The target is phospholipase A2 from Reduviidae.

Target sequence: MMDLMNACAHLPNPNFKQPNLARQSNPLVLEGTYWCGAGDIALNYFDLGPDTKVDRCCRTHDLCPKKVRSGTTDYSVKNPSPIVTWSHCDCDTRFYNCLKETKNSIADVMGKIYFNILQPNCLVGDGKELKAVANTKEY

Starting binder sequence: SILENYLDFLKKNDFKEDFSKSQFLIFDFIIKFLLSTNDFFSSSDFSFSDDDFIKPMKKAKNEEEQFDFLKKILKKIIAAQ

Folding the sequences together gives this model.
């Protein structure tokens, strides 16, 4: 199911999270977070888990405006991965730095999962067409 | 593949069966992520039958049973190395 929701919610920006009516039972987020995992379980943009600093990092990254979702084509980039979304390299760099700055063990778990294991490509450019490049960061 | 990257990560970190909290969280996330996508079962190096792994994971009723099953999968993956 697409993450595109009815845009008549309280947030006119299409890159903002649309409000959820009820918390999903999506188990694939790290304990203590609502945004750190495959998608999110947050009720709205302002909804953060107890690990607030780490969850803010994940929220910002989840809301990256330039992404090519798994199995889709956008920005003239085809993402053949069946499971991993590619985000703009600026979003990934900000995410890396945000996680490191928390000095938190849950942030380190997320950083290792994302950068050392999943290793998604990231997108470069600033126009209508982007290019995918290998993400060289190691957490 | 993600499984190959995870196995490489384990080799670099001298993985052992007794997990730290952080190692368990990584293991749990990665295995559940792979199971949700079928990518885990397309690897020619790690052929699993429905009776050995898929059915037990689908039948697990709580986190303890899931954890025990994930340990069995990881032991088989490591033994295949």
């Amino acid at each position: 199911m697409m993450d595109l929701m009815n845009a008549c919610a309280h947030l006119p920006n299409p890159n903002f999270k649309q409000p959820n009516l009820a918390r999903q039972s999506n188990p694939l987020v790290l304990e203590g977070t609502y945004w750190c995992g495959a998608g999110d379980i947050a009720l709205n943009y302002f909804d953060l888990g107890p690990d607030t600093k780490v969850d803010r990092c994940c929220r910002t990254h989840d809301l990256c405006p330039k992404k090519v979702r798994s199995g889709t084509t956008d920005y003239s980039v085809k993402n053949p991965s069946p499971i991993v979304t590619w985000s703009h390299c600026d979003c990934d760099t900000r995410f890396y730095n945000c996680l490191k700055e928390t000095k938190n063990s849950i942030a380190d778990v997320m950083g290792k999962i994302y950068f050392n294991i999943l290793q998604p490509n990231c997108l470069v450019g600033d126009g209508k067409e982007l290019k995918a490049v290998a993400n060289t960061k190691e957490y | 593949s993600i499984l190959e990257n995870y196995l490489d990560f384990l080799k670099k970190n001298d993985f052992k069966e007794d997990f730290s909290k952080s190692q368990f969280l990584i293991f749990d996330f990665i295995i559940k992520f792979l199971l949700s996508t079928n990518d885990f079962f397309s690897s020619s190096d790690f052929s699993f039958s429905d009776d050995d792994f898929i059915k037990p994971m689908k039948k697990a009723k709580n986190e303890e049973e899931q954890f025990d099953f994930l340990k069995k999968i990881l032991k088989k993956i490591i033994a295949a190395q």

All the structures here, and all the gains, losses and ties, come from computation rather than measurement.

Round 1 tries F33I/F67K on the starting binder, and predicted affinity is higher. In helix 2, F33 lay against the target's I83, V84 and L118. The smaller I33 keeps I83 and L118, while the binder's F29 picks up target V29 and its I2 loses I83. A compact aliphatic side chain seems sufficient for this greasy patch, but it cannot take sole credit: position 67, in helix 4, also changes, though it makes no steady target contact. Both swaps carry forward.

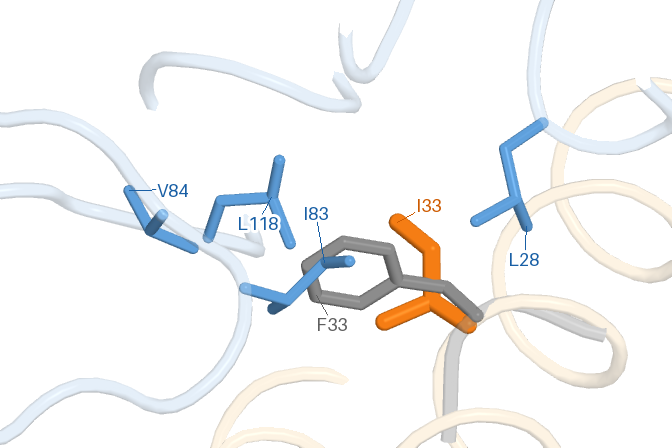
F33I with target L28, I83, V84 and L118, showing the old side chain in gray, the new one in orange and the target's residues in blue. The close-ups each come from a single predicted structure, whose polar contacts are dashed; some don't hold up in repeat predictions, and the text doesn't count them.

Round 2 brings N5D/F9S, and predicted affinity is much lower, with no reliable pose for the complex. In helix 1, N5 hydrogen-bonded to the backbone of target I117, and F9 covered target K112, N116 and I117. Aspartate lacks asparagine's hydrogen bond donor, and serine cannot replace a ring's nonpolar surface. Either loss could be responsible, and both swaps are dropped.

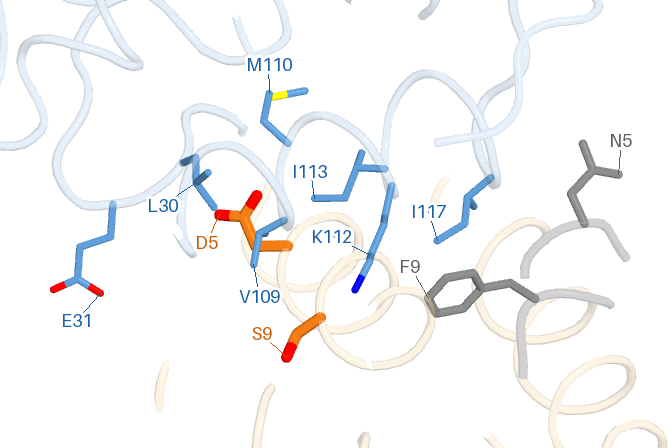
N5D/F9S laid onto the earlier design's pose, with target residues including V109, K112, I113 and I117.

With D39S/I54L in round 3, predicted affinity is essentially unchanged. Neither loop position 39 nor helix 3 position 54 touches the target consistently before or after, which fits the tie. The best design so far stays.

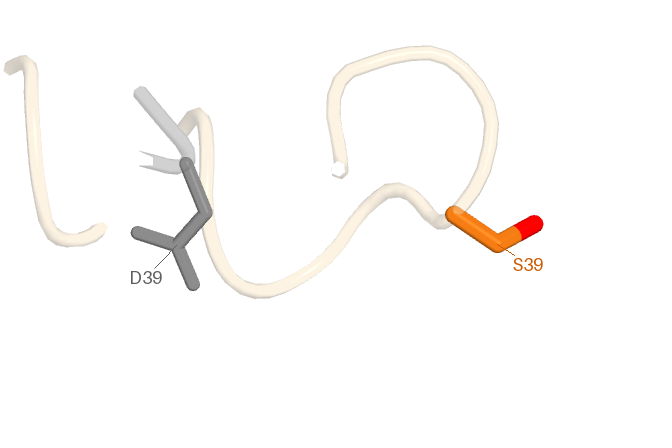
D39S, with the old binder laid onto the new pose and no target residue near enough to draw.

Round 4 tests N5F/S22F, which leaves predicted affinity far lower and the binding pose uncertain. Phenylalanine at 5 cannot make the hydrogen bond to the target's I117 backbone. At 22, in helix 2, a large ring replaces a serine that only grazed target S105 and V109. The lost bond or the added bulk may be to blame, and neither swap is kept.

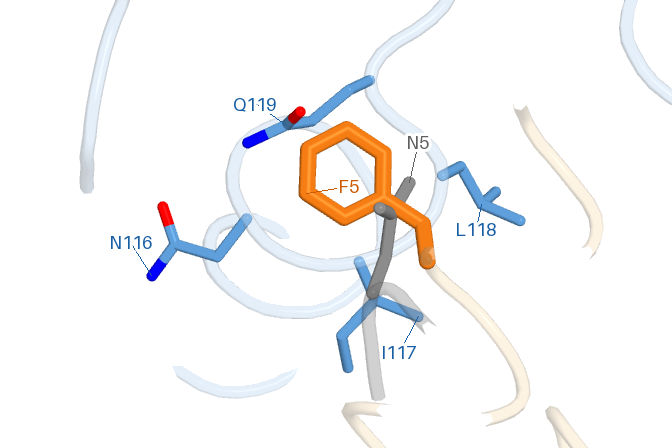
N5F beside target N116, I117, L118 and Q119.

For T37N/D50L in round 5, predicted affinity is much higher. In the loop after helix 2, T37 touched only target I83, whereas N37 reaches P82 as well. In helix 3, D50 had no stable contact, while L50 brushes target P27 and nearby I54 now rests on that proline. The binder's I2 regains I83, though its F29 loses V29 and its I33 loses L118. Wider coverage of the two target prolines may explain the gain, with leucine a better partner than a carboxylate for a nonpolar ring. The two effects cannot be separated, and this becomes the best design so far.

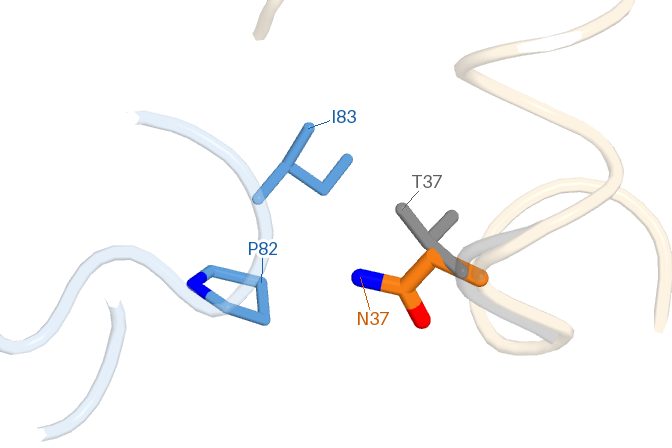
T37N next to target P82 and I83.

In round 6, S22I/K32M gives a far lower predicted affinity. I22 sits more firmly on target V109 than serine did, and M32, in helix 2, touches target P27 just as lysine did. The binder's F29 gains L28 and V29, while its I54 loses P27. These contacts do not explain so large a drop, and the pair is discarded.

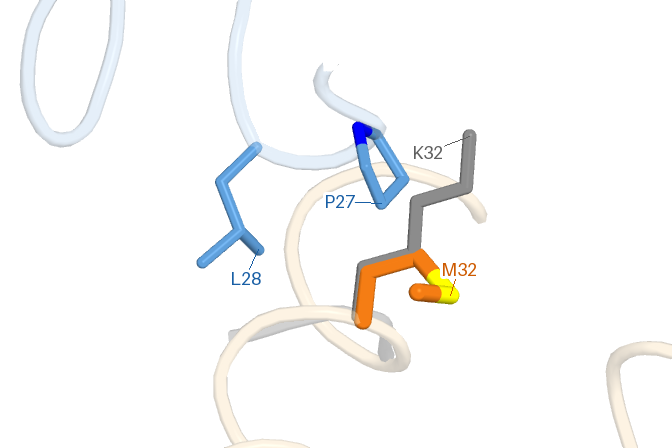
K32M with target P27 and L28.

Predicted affinity is lower with K32R/I33M, the swaps of round 7. R32 only skims target P27 and L28, where lysine rested on P27. M33 keeps target I83 and adds L118. Elsewhere, the binder's N5 gains a hydrogen bond to Q119 and its I30 reaches I113, while its F9 loses K112. Flexible methionine may fit less well than branched isoleucine despite reaching further, but arginine could also contribute. Neither is kept.

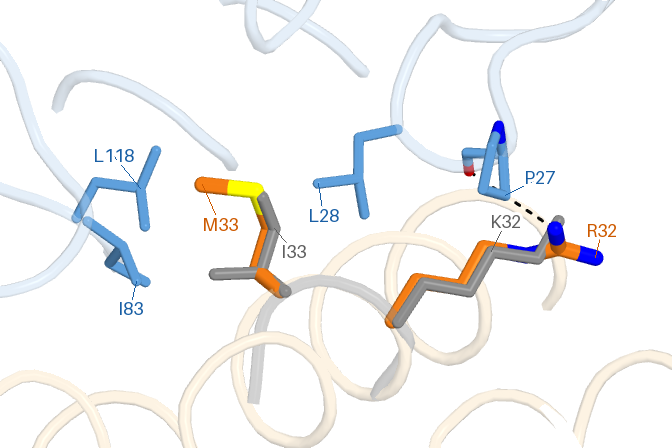
I33M/K32R with target P27, L28, I83 and L118.

Round 8 makes S22D/I30L, and predicted affinity comes out much lower. D22 presses closer to target V109 than serine did, and L30, in helix 2, still meets target I117. However, the binder's L25 and I26 both lose V109, and its I2 loses I83. A short carboxylate beside a valine, or the altered branching at 30, may unsettle the way helix 2 lies on the target. The best design so far is retained.

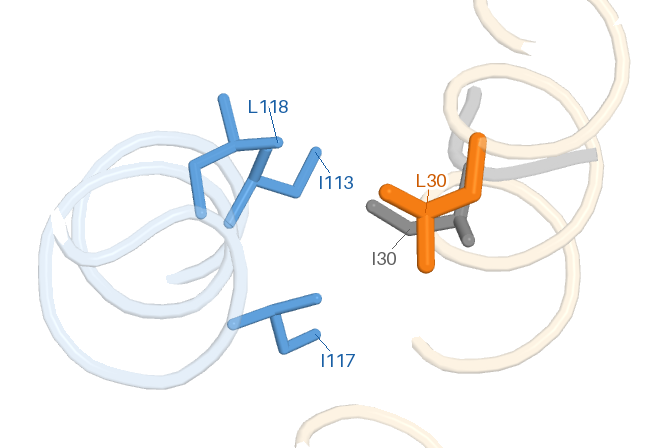
I30L facing target I113, I117 and L118.

Round 9 introduces Y6F/E64D, and predicted affinity is higher. The helix 1 ring at position 6 stays on target I117 but sheds its hydroxyl, which plausibly suits a hydrocarbon partner. Position 64, in helix 4, stays clear of the target, although an indirect effect is possible. The binder's N5 adds a hydrogen bond to Q119 and its F29 gains L28 and V29, while I2 and N37 lose target I83 and F9 loses target K112. Both swaps join the best design so far.

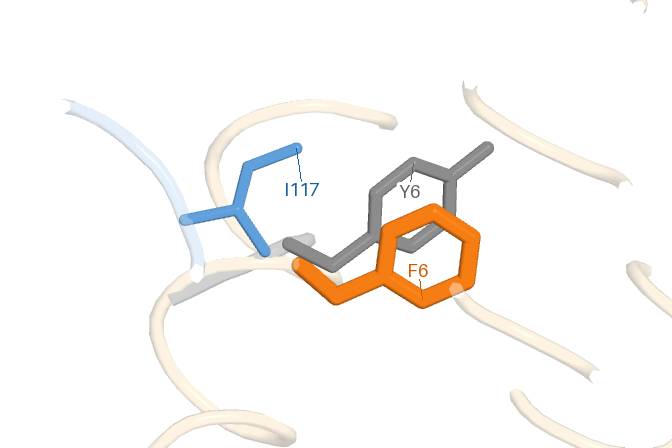
Y6F against target I117.

After I2E/I26M in round 10, predicted affinity is far lower, and no trustworthy pose emerges. In helix 1, I2 covered target L118, an unpromising neighbor for a charged glutamate. In helix 2, I26 spanned target V109, K112 and I113, a fit that unbranched methionine may not reproduce. Either swap could do the damage, and both are dropped.

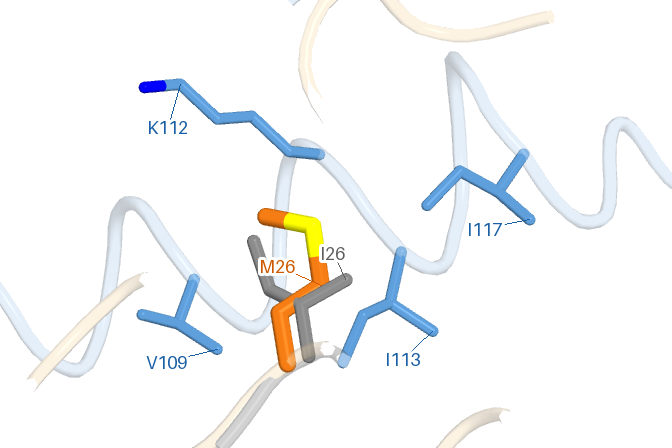
I26M with target V109, K112, I113 and I117.

Round 11, S22E/I31L, leaves predicted affinity about level. Serine had only light contact with target S105 and V109. E22 lies against V109 and forms a salt bridge with target K112, but it also approaches the like charge of D108, so attraction and repulsion may cancel. Position 31, in helix 2, stays off the target, and the binder's I30 gains L118. The tie also shows that a larger side chain at 22 is not always costly. Neither swap carries forward.

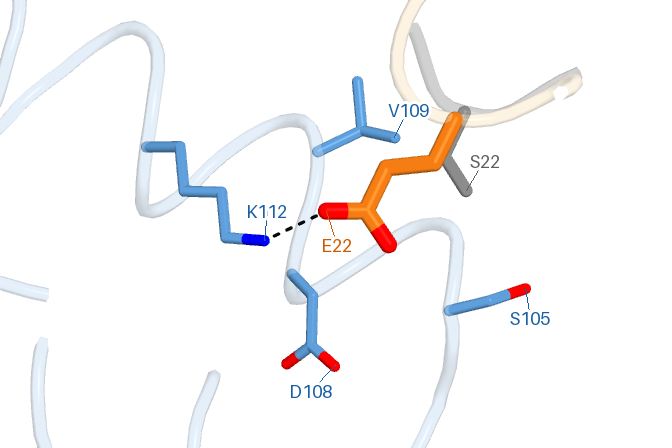
S22E among target S105, D108, V109 and K112.

In round 12 the swaps are N5K/S36P, and predicted affinity is much lower. K5 merely touches target Q119, giving up asparagine's hydrogen bonds to that residue and to the I117 backbone. P36 loses serine's contact with target L28, and proline may distort the end of helix 2. The binder's I30 shifts from I113 to L118, its N37 shifts from P82 to I83, and its I54 leaves P27. Both swaps are plausible culprits, and both are discarded.

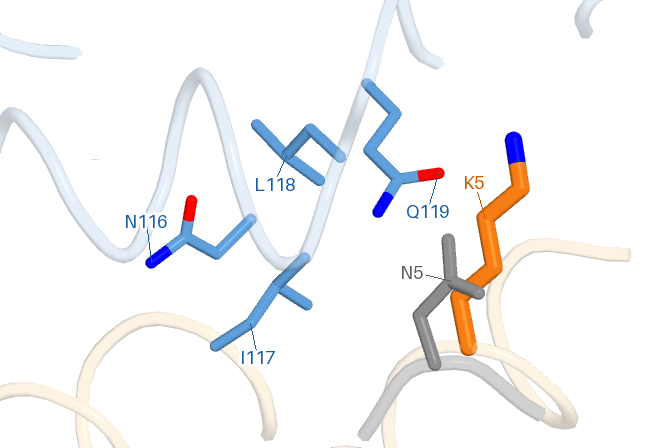
N5K near target N116, I117, L118 and Q119.

With F29L/I54L in round 13, predicted affinity barely moves. In helix 2, F29 spread across target L28, V29, L30, G37 and I113. Leucine keeps L28, L30 and I113, and the binder's I33 regains L118. L54 rests on target P27 as isoleucine did. Nonpolar character seems to matter more at 29 than the ring itself. The best design so far stands.

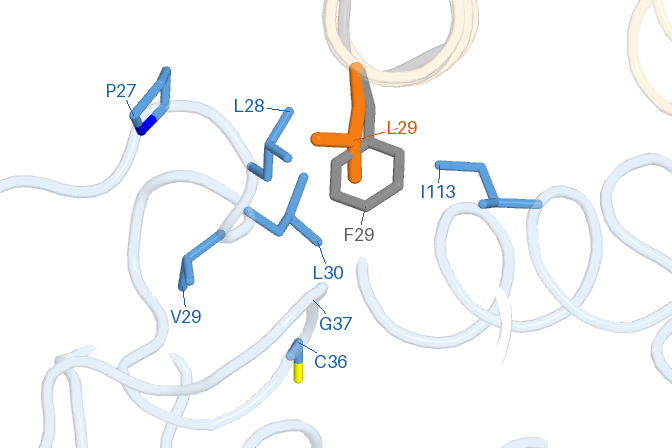
F29L with target residues including L28, V29, L30, G37 and I113.

Round 14 pairs I26T/F29Q, and predicted affinity is far lower, without a dependable pose. I26 and F29 both lay on target I113, with I26 extending toward V109 and K112 and F29 toward the L28 to L30 loop. Putting two polar groups on this largely hydrophobic surface probably sacrifices packing and makes it costly to shed water. Neither swap is kept.

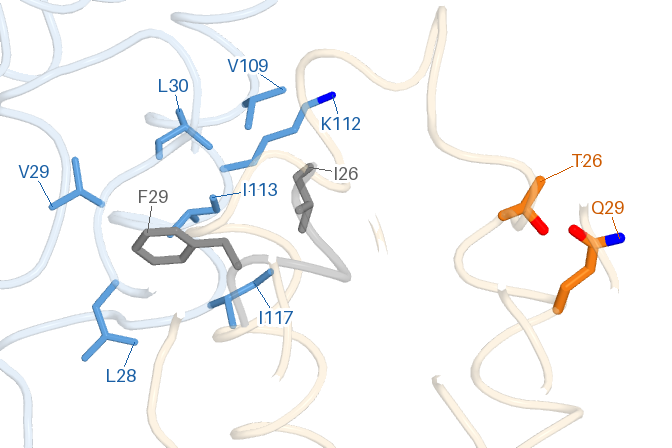
F29Q/I26T laid onto the earlier design's pose, with target residues including L28, L30, V109 and I113.

Predicted affinity holds roughly steady for K32R/F40I in round 15. Where lysine leaned on target P27, R32 hydrogen-bonds to its backbone. At loop position 40, phenylalanine touched target P82 and isoleucine touches I83, which the binder's I2 and N37 also regain. These look like even trades, and the pair is not adopted. Arginine's tolerance here hints that I33M caused the loss in round 7, though the surrounding sequence differs.

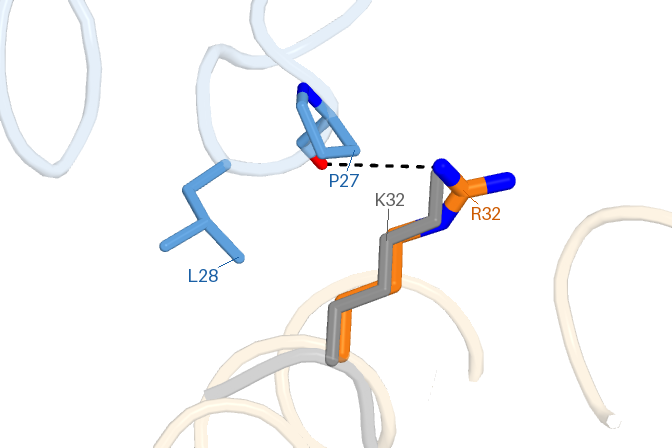
K32R beside target P27 and L28.

Round 16 tries N37D/I54V, with no real change in predicted affinity. D37 keeps asparagine's contact with target P82, suggesting that the shared shape matters more here than charge. The shorter V54 only grazes target P27, at no evident cost. Neither swap is taken up.

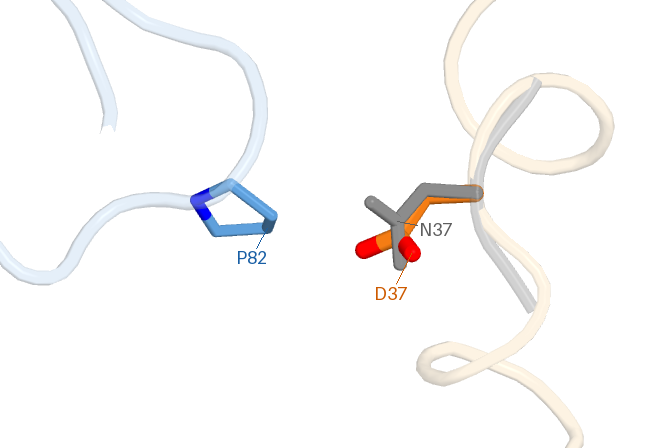
N37D next to target P82.

The best design overall comes from round 9 and carries Y6F/F33I/T37N/D50L/E64D/F67K. Its predicted affinity is much higher than that of the starting binder, and its interface is modelled with confidence.

Final binder sequence: SILENFLDFLKKNDFKEDFSKSQFLIFDFIIKILLSNNDFFSSSDFSFSLDDFIKPMKKAKNEDEQKDFLKKILKKIIAAQ

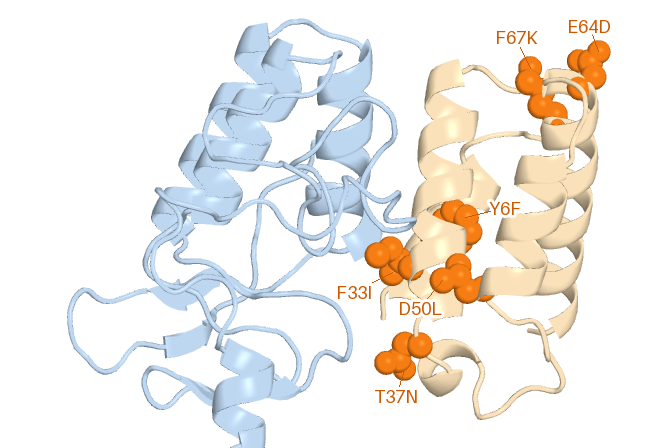
The whole final complex, with the target in pale blue, the binder in pale orange and the side chains that differ from the start as orange spheres.

For this target, the predictions favor a mostly hydrophobic binder face over V109, I113, I117, L118 and the L28 to L30 loop. Binder helix 2 supplies L25, I26, I30 and a sizeable nonpolar residue at 29, either phenylalanine or leucine. Helix 1 adds I2 on L118 and phenylalanines at 6 and 9 on I117. The polar anchor is binder N5, bonded to the target's I117 backbone and Q119, and every variant that replaces it has much lower predicted affinity.

Around the edges, the predictions favor binder I33 on target I83, asparagine or aspartate at 37 on P82, and aliphatic residues at 50 and 54 near P27. Lysine or arginine serves at 32, and serine or glutamate at 22, where an added salt bridge brings no net gain.

The predictions argue against polar or charged replacements at binder positions 2, 9, 26 and 29, and against proline at 36. Even mild swaps such as I26M, I30L and I33M deserve caution. Since every swap comes with a partner, these preferences are inferences from pairs.